# Covering a Helical Face of GreAB: A Study in Substitutions

The target is the transcription elongation factor GreAB from a Gammaproteobacteria bacterium, possibly only one domain of it. The surface in question is helical, with a greasy stripe bordered by charged and polar side chains. A 64-residue minibinder lays its four β-strands across it. Every structure and every binding outcome here is computed by a model, and none is measured in the laboratory.

Target sequence: MNKSLLLDAIVGEITSTLNNSLAAAEEARATATNKENAAENKYDTLGLEAAYLAHGQSERVVQLEKDLAAYVSLRKRLKDHAIVEVGSVLKLEHETGETRFLFIGPASGGLVVSLGGVSVIVITPGSPLGKALLGGVIDDDVSIGVAGSATKARIADLW

Starting binder sequence: SNYYTVKKDYNFNAPLKKGDEVYLILILKIDGENIYYLLALFDDGEPKVRRVRMTEEQVEEYLT

This is the structural model for those sequences.
């Protein structure tokens, strides 16, 4: 697994989402500050609604910027891992024979990227699955699931 | 590549020093001018960001 290309794909997806959010936030802010509405904006529900949307988009933008910074910083320290930790890529083989590729990311849990015809799912170390996998090594068995319906998987590969 | 390095000190809407890294998010067209929306990236024990907006002329002068 090429981890540099994987991180570039993840950074690309975060950047695309941020790009869309910034465009939406800029449009909402421009509407709220339109000079034609300046004197009447304190009584105009359109201006109030636009300001409300701009606020919501700004919070999302701040979070995405933090996520992006975390991934860019991680990319500079990228290396192969013998123990599952933040920045690890792993292949799980489930007892059903099904395989999955996971990346332990500092953020953006649930993000899916495609690399070389394979889907890689980002999970965070604080997630239930992330907690079960952290500190693991190749050939470890892990239980996945809750409340007596856990399924088993093996760490088939780790990078 | 969307990765750039600051090639001389920049002190317009955010302080940047030569050698600082920036990442290009998008280019916005505002009043007929291209404005580069950048994140300045820092790591002083944890990753941090600062927003920077540059005109195209500033990008040419301050980034490499």
């Amino acid at each position: 697994m090429n981890k540099s290309l994987l991180l570039d794909a993840i950074v690309g997806e975060i950047t695309s989402t941020l790009n869309n959010s910034l465009a939406a936030a800029e449009e909402a802010r421009a509407t709220a500050t339109n000079k034609e509405n300046a004197a009447e904006n304190k009584y105009d529900t359109l201006g109030l609604e636009a300001a409300y949307l701009a606020h919501g988009q700004s919070e999302r933008v701040v979070q995405l910027e933090k996520d992006l910074a975390a991934y860019v910083s991680l990319r500079k320290r990228l290396k192969d891992h013998a123990i599952v930790e933040v920045g690890s890529v792993l292949k799980l083989e489930h007892e059903t024979g099904e395989t999955r590729f996971l990346f332990i990311g500092p953020a953006s849990g649930g993000l899916v990227v495609s690399l070389g015809g394979v889907s890689v799912i980002v999970i965070t170390p604080g997630s239930p699955l992330g907690k079960a996998l952290l500190g693991g090594v190749i050939d470890d068995d892990v239980s996945i699931g809750v409340a007596g319906s856990a399924t088993k998987a093996r760490i088939a590969d780790l990078w | 590549s969307n990765y750039y390095t600051v090639k001389k000190d920049y002190n317009f809407n955010a302080p940047l020093k030569k050698g600082d890294e920036v990442y290009l998010i998008l280019i916005l067209k505002i009043d007929g001018e291209n404005i580069y929306y950048l994140l300045a990236l820092f790591d002083d024990g944890e990753p941090k960001v600062r927003r920077v907006r540059m005109t195209e002329e500033q990008v040419e002068e301050y980034l490499t």

On the target, Val11, Leu18, Leu22, Leu68, Ala69 and Val72 supply most of the greasy surface, while Glu65 and Lys76 offer charge and Thr15, Asn19 and Ser73 offer polar contacts. In the starting binder, Tyr23 sits over Val11 and Leu68, Tyr37 and Arg51 both engage Glu65, and Glu21 pairs with Lys76. This binder is the first parent sequence. A substitution is carried forward only when its design is predicted to bind better than the parent.

## Leu26→Ala + Tyr37→Arg

Binder Leu26, on strand 2, packs against target Asn19 and Leu22. Tyr37, on strand 3, also packs on Leu22 and hydrogen-bonds to Glu65.

Predicted affinity class for Leu26→Ala + Tyr37→Arg: unaltered. The parent sequence stays. Ala26 keeps only a marginal contact with Asn19, whereas Arg37 still packs on Leu22 but loses the hydrogen bond. Binder Leu39 gains a contact with Leu68, which may offset part of the loss.

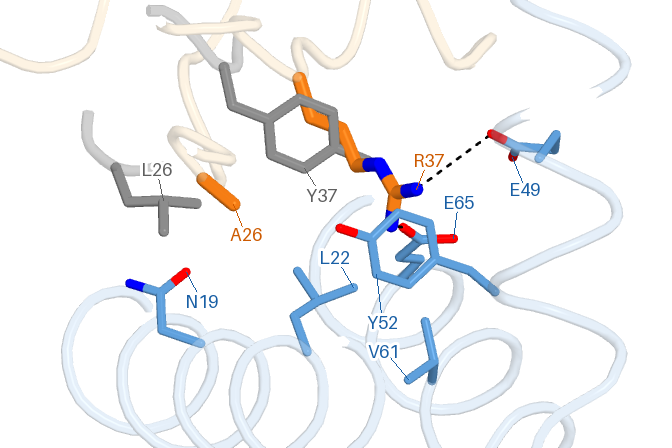
Leu26→Ala and Tyr37→Arg near target Asn19, Leu22 and Glu65, with old side chains in gray, new ones in orange and target residues in blue. These views use one predicted model apiece and draw its polar contacts as dashes; the description keeps to bonds found in a majority of the models.

## Tyr23→Glu + Asp43→Ala

Tyr23, on strand 2, packs on target Val11 and Leu68 and hydrogen-bonds to Thr15. Asp43, on strand 3, hydrogen-bonds to Ser73.

Computed for Tyr23→Glu + Asp43→Ala: weaker binding to the target. The parent is retained. Neither new side chain is placed reliably enough to read its contacts. A negative charge probably suits the greasy surroundings of Val11 and Leu68 poorly, but the pair does not show how much each substitution contributes.

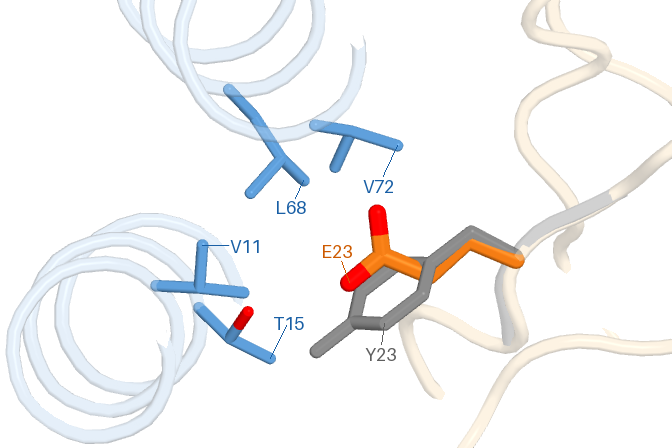
Tyr23→Glu, laid onto the parent's pose, beside target Val11, Thr15, Leu68 and Val72.

## Leu26→Arg

Here Leu26, with its contacts to target Asn19 and Leu22, changes alone.

Adding Leu26→Arg to the binder should make binding no different, according to the model. The parent is unchanged. Arg26 still packs on Leu22 and forms a salt bridge with target Glu26, but gives up Asn19. The new charge pairing plausibly compensates for the lost greasy contact.

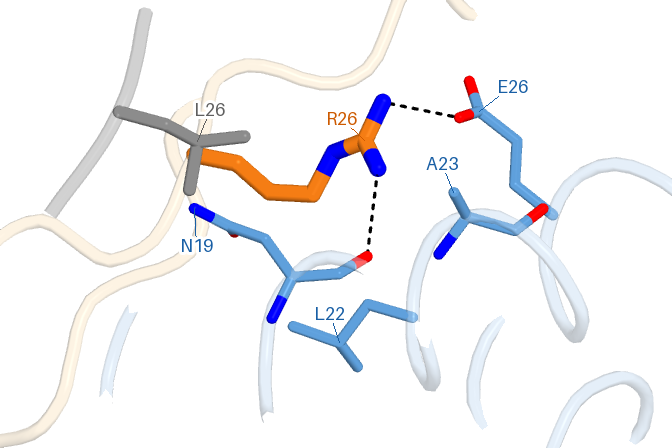
Leu26→Arg near target Asn19, Leu22 and Glu26.

## Tyr37→Glu + Lys48→Gln

Tyr37 again starts from its packing on target Leu22 and its hydrogen bond to Glu65. Lys48, on strand 4, only grazes Ala69.

Let's talk about Tyr37→Glu + Lys48→Gln. It is predicted to hurt binding to the target, so the parent remains in place. The model settles on no dependable position for either new side chain. Glu37 would bring negative charge toward the target's own Glu65, a likely source of repulsion, although the share due to Gln48 is unknown.

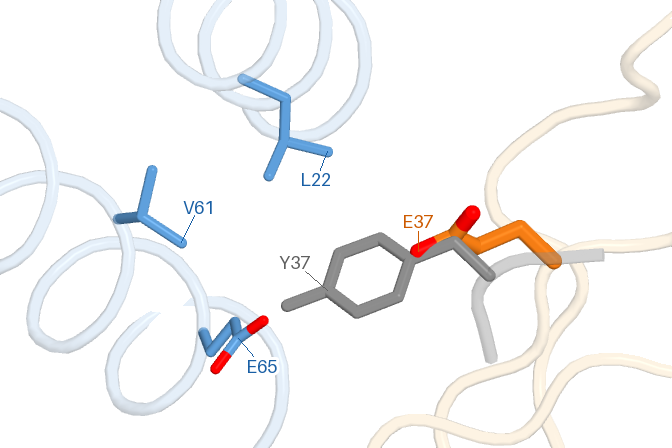
Tyr37→Glu facing target Leu22, Val61 and Glu65.

## Tyr3→Phe

Tyr3, on strand 1, packs on target Val72. The substitution removes its hydroxyl group and leaves the aromatic ring.

In terms of binding the target, Tyr3→Phe presumably makes the binder on par with the parent sequence, which is kept. Phe3 packs on Val72 just as Tyr3 does. The ring therefore seems to matter more than the hydroxyl, for which the model shows no target contact.

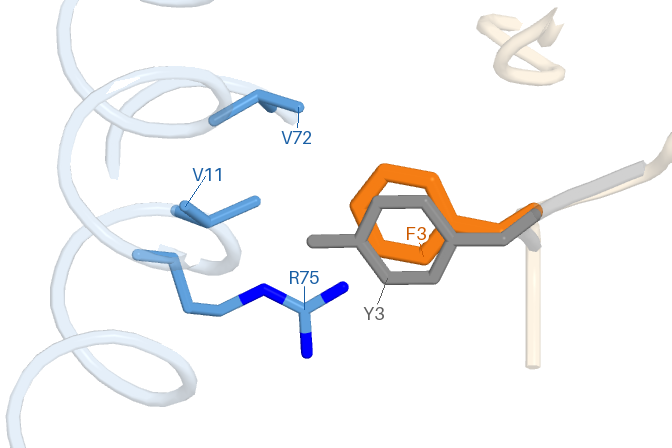
Tyr3→Phe beside target Val11, Val72 and Arg75.

## Leu26→Lys + Tyr37→Trp

The parent's Leu26 touches target Asn19 and Leu22; its Tyr37 packs on Leu22 and hydrogen-bonds to Glu65.

The predicted affinity class for Leu26→Lys + Tyr37→Trp is unaltered, and neither substitution is carried forward. Lys26 packs on Asn19 alone. Trp37 spreads over Leu22, Leu48 and Tyr52 but loses the hydrogen bond to Glu65. Wider aromatic contact may balance what is lost.

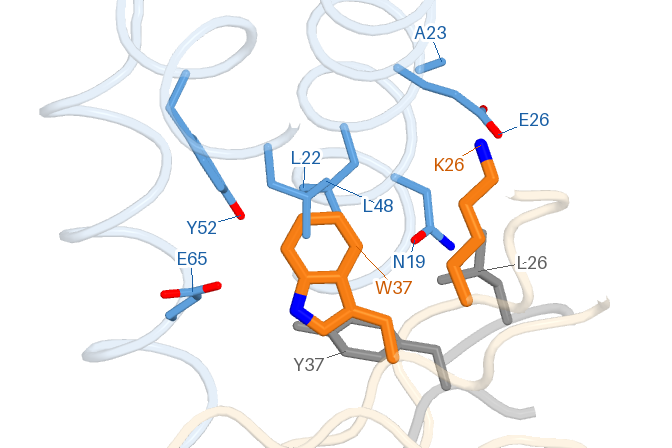
Leu26→Lys and Tyr37→Trp among target Asn19, Leu22, Leu48, Tyr52 and Glu65.

## Val49→Phe

Val49, on strand 4, packs on target Ala69. Phenylalanine keeps the position greasy but adds a large aromatic ring.

Computed for Val49→Phe: much tighter binding to the target. Phe49 is carried forward in a new parent sequence. It packs on Glu65 and Lys66, while elsewhere binder Leu28 reaches target Glu26 and Arg51 hydrogen-bonds to Tyr52. The larger ring likely covers more of the target than valine can.

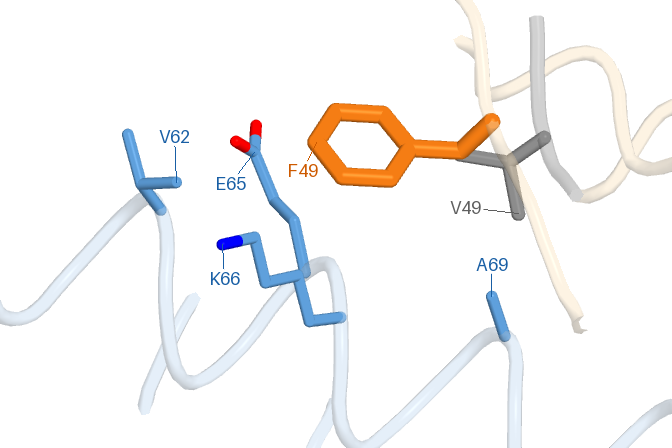
Val49→Phe near target Val62, Glu65, Lys66 and Ala69.

## Leu41→Val + Lys48→Thr

Leu41, on strand 3, packs on target Ala69 and Val72. Lys48 still has only a slight contact with Ala69.

Adding Leu41→Val + Lys48→Thr to the binder should make binding tighter, the model predicts, by a clear margin. Both substitutions enter the parent. Val41 keeps its two contacts and adds Ser73; Thr48 remains at the edge of Ala69. Binder Tyr23 gains Val72 and Tyr37 gains Tyr52, while Leu26 loses Asn19 and Pro47 loses Ser73. These mixed changes do not show which substitution is responsible.

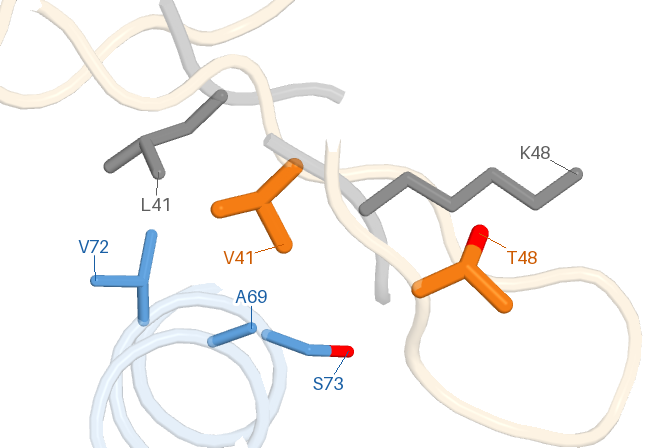
Leu41→Val and Lys48→Thr beside target Ala69, Val72 and Ser73.

## Leu28→Met + Phe49→Lys

Leu28, on strand 2, packs on target Leu48 and Glu49. Phe49 now covers Glu65, Lys66 and Ala69.

Let's talk about Leu28→Met + Phe49→Lys. It is predicted to hurt binding to the target severely, and the parent keeps both original residues. Neither replacement has a trustworthy modelled position. Lysine gives up the aromatic ring and brings positive charge near the target's Lys66, a plausible liability, though Met28 may also contribute.

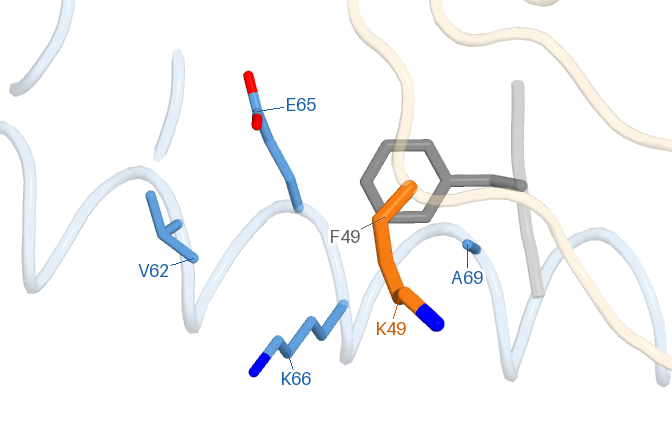
Phe49→Lys near target Val62, Glu65, Lys66 and Ala69.

## Ile25→Val + Leu28→Lys

Ile25, on strand 2, packs on target Leu18. Leu28 lies against Leu48 and Glu49.

In terms of binding the target, Ile25→Val + Leu28→Lys presumably makes the binder plainly superior to the parent sequence. Both substitutions are carried forward. Val25 retains Leu18 and gains a backbone hydrogen bond to Asn19; Lys28 forms a salt bridge with target Glu26. Binder Glu33 also pairs with Lys42, while Tyr37 loses Tyr52. Better charge matching may help, but the two substitutions cannot be separated.

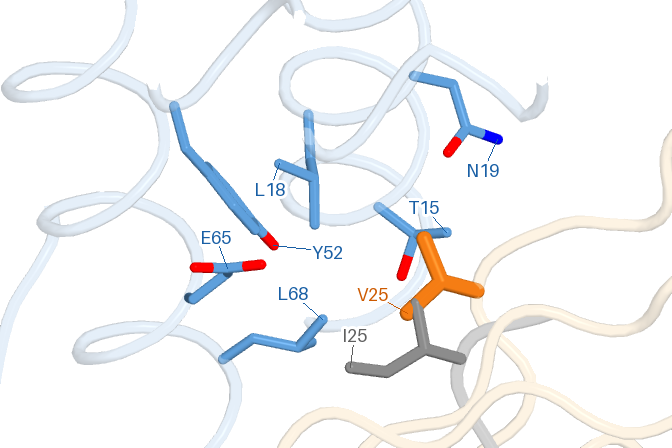
Ile25→Val near target Thr15, Leu18 and Asn19.

## Tyr23→Asp

Tyr23 now packs on target Val11, Thr15, Leu68 and Val72, and still hydrogen-bonds to Thr15. This time it changes alone.

The predicted affinity class for Tyr23→Asp is badly compromised. The parent keeps tyrosine. Asp23 touches Val72 and forms a salt bridge with Arg75, but the contacts with Val11, Thr15 and Leu68 disappear. Binder Tyr3 also loses Val72, and Arg53 its salt bridge with Glu49. One new charge pair seems a poor exchange for a broad aromatic contact.

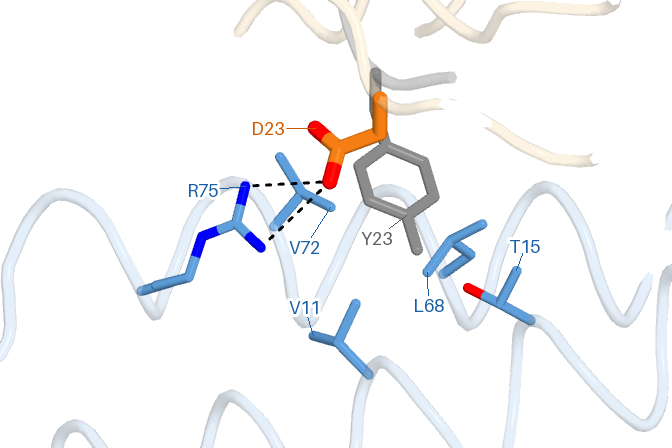
Tyr23→Asp among target Val11, Thr15, Leu68, Val72 and Arg75.

## Tyr37→Phe + Arg51→Met

Tyr37 packs on target Leu22 and Leu48 and hydrogen-bonds to Glu65. Arg51, on strand 4, packs on the same Glu65 and forms a salt bridge with it.

Computed for Tyr37→Phe + Arg51→Met: far weaker binding to the target. The parent stands. Phe37 holds no lasting contact, Met51 makes only a faint one with Glu65, and the modelled binder shifts on the surface. Removing two polar partners of Glu65 together probably leaves its charge poorly satisfied; the pair does not reveal which loss matters more.

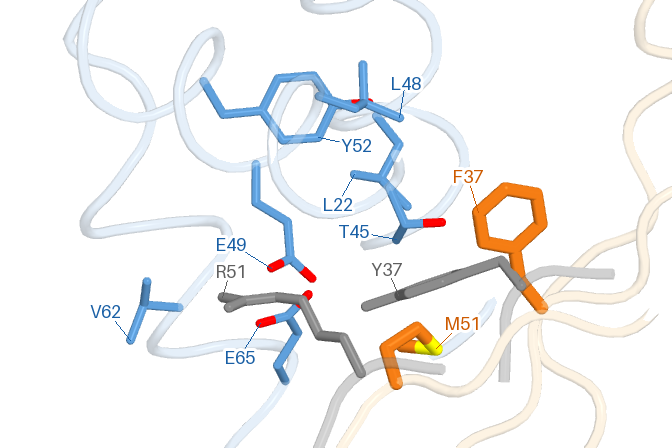
Tyr37→Phe and Arg51→Met around target Leu22, Leu48 and Glu65.

## Val41→Met + Phe49→Asn

Val41 packs on target Ala69 and Val72, and Phe49 on Glu65, Lys66 and Ala69.

Adding Val41→Met + Phe49→Asn to the binder should make binding much weaker, by the model's estimate. The parent is kept. Both new side chains are too uncertainly placed to assign contacts. Asparagine offers neither the size nor the greasy character of phenylalanine, which may explain part of the loss; the effect of Met41 remains unresolved.

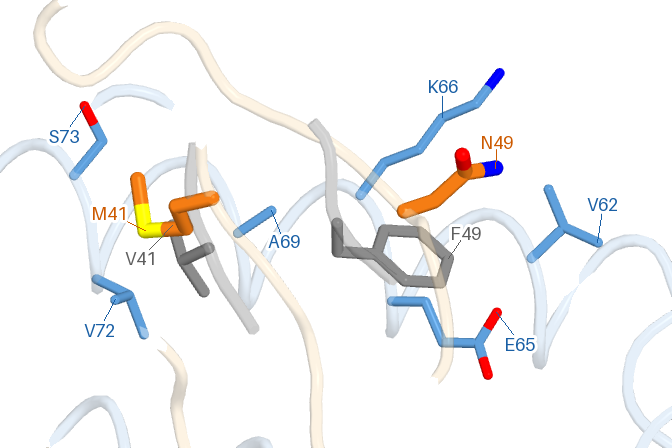
Val41→Met and Phe49→Asn near target Glu65, Lys66, Ala69 and Val72.

## Leu26→Pro + Phe49→His

Leu26 packs on target Asn19 and Leu22, while Phe49 covers Glu65, Lys66 and Ala69.

Let's talk about Leu26→Pro + Phe49→His. The model expects it to hurt binding to the target greatly, and neither substitution is kept. His49 retains all three of the phenylalanine's contacts. Pro26 instead touches Thr15 and makes a backbone hydrogen bond to Asn19, as the whole binder shifts. Val25 loses its own backbone hydrogen bond, and the salt bridges of Lys28 and Glu33 vanish. Proline's rigid backbone may disturb the strand, but histidine's greater polarity could also contribute.

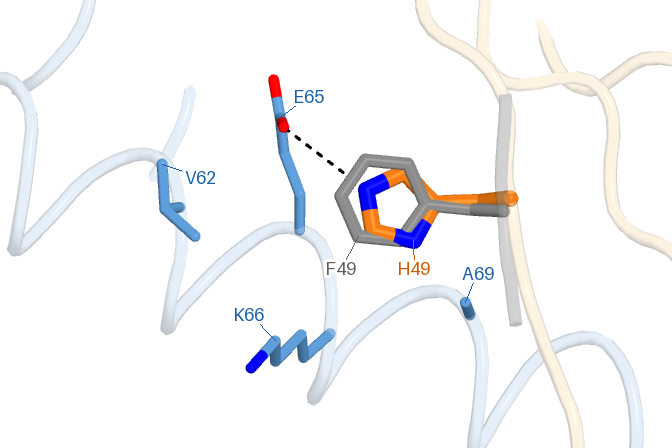
Phe49→His beside target Val62, Glu65, Lys66 and Ala69.

## Tyr3→Val + Glu33→Asp

Tyr3 packs on target Val72 and Arg75. Glu33, on strand 3, forms a salt bridge with Lys42.

In terms of binding the target, Tyr3→Val + Glu33→Asp presumably makes the binder far inferior to the parent sequence, which is retained. Neither Val3 nor Asp33 keeps a stable contact with the target. Both side chains are smaller than those they replace, so reduced reach is a reasonable explanation, with the two effects still entangled.

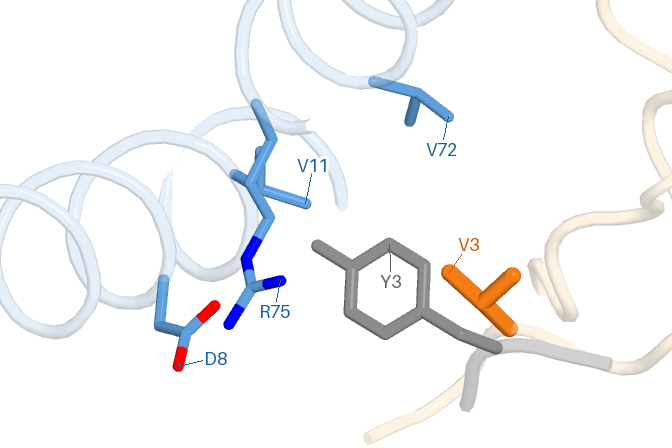
Tyr3→Val near target Asp8, Val11, Val72 and Arg75.

## Ile30→Asp

Ile30, on strand 2, packs on target Lys42.

The predicted affinity class for Ile30→Asp is unaltered, so the parent keeps isoleucine. Asp30 finds no lasting contact, despite the positive charge of Lys42. The salt bridges from Lys28 to Glu26 and from Glu33 to Lys42 also disappear, as does Tyr37's packing on Leu22. The contacts alone do not explain why so many losses leave the prediction level.

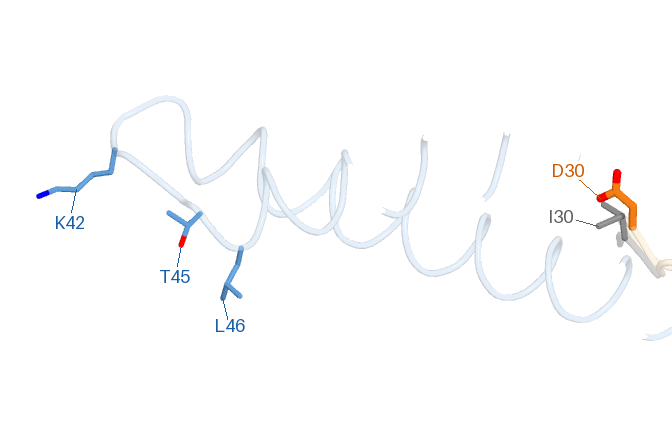
Ile30→Asp near target Lys42, Thr45 and Leu46.

## The Best Predicted Design

The best design is the parent that emerges from Ile25→Val + Leu28→Lys. It also carries Val49→Phe, Leu41→Val and Lys48→Thr, and is predicted to bind far better than the starting binder.

Final binder sequence: SNYYTVKKDYNFNAPLKKGDEVYLVLIKKIDGENIYYLLAVFDDGEPTFRRVRMTEEQVEEYLT

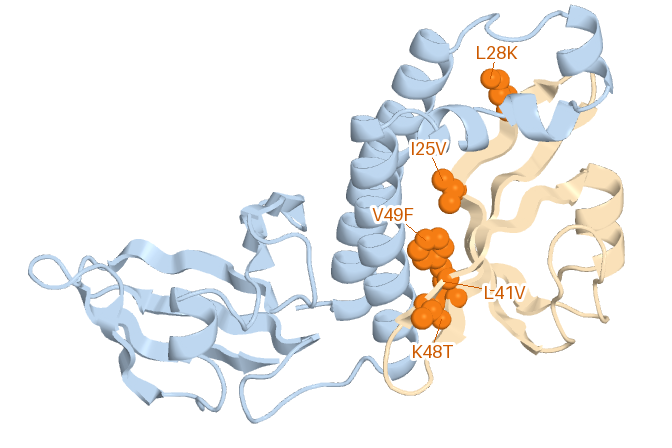
The whole final complex, with the target in pale blue, the binder in pale orange and the side chains that differ from the start as orange spheres.

## What This Target Wants from a Binder

The predictions favor a broad aromatic residue at binder position 23, against Val11, Thr15, Leu68 and Val72. Aspartate alone is strongly disfavored there, and glutamate fares poorly in a pair. Position 49 favors phenylalanine over valine. Lysine, asparagine and histidine all appear in much weaker designs, though always with a second substitution.

Near target Glu65, the predictions favor keeping Arg51 and a side chain at position 37 that is not acidic. Tyrosine serves well at 37, and arginine and tryptophan are tolerated alongside changes at 26. The poor result for phenylalanine is tied to the loss of Arg51. At position 3, phenylalanine matches tyrosine, while valine appears only in a much weaker pair.

Position 26 is more forgiving: arginine matches leucine on its own, and alanine and lysine are tolerated in pairs. Proline is best avoided, with the caution that it was tried only beside Phe49→His. Lys28 opposite target Glu26 and Glu33 opposite Lys42 look like sensible charge matches, but neither has been isolated, and Ile30→Asp loses both without a predicted penalty. Valine at 25 and 41 and threonine at 48 belong to improved pairs, so their separate value remains open.

The overall preference is for large aromatic side chains over the greasy stripe, positive charge facing the target's glutamates, and no acidic group where tyrosine covers the surface.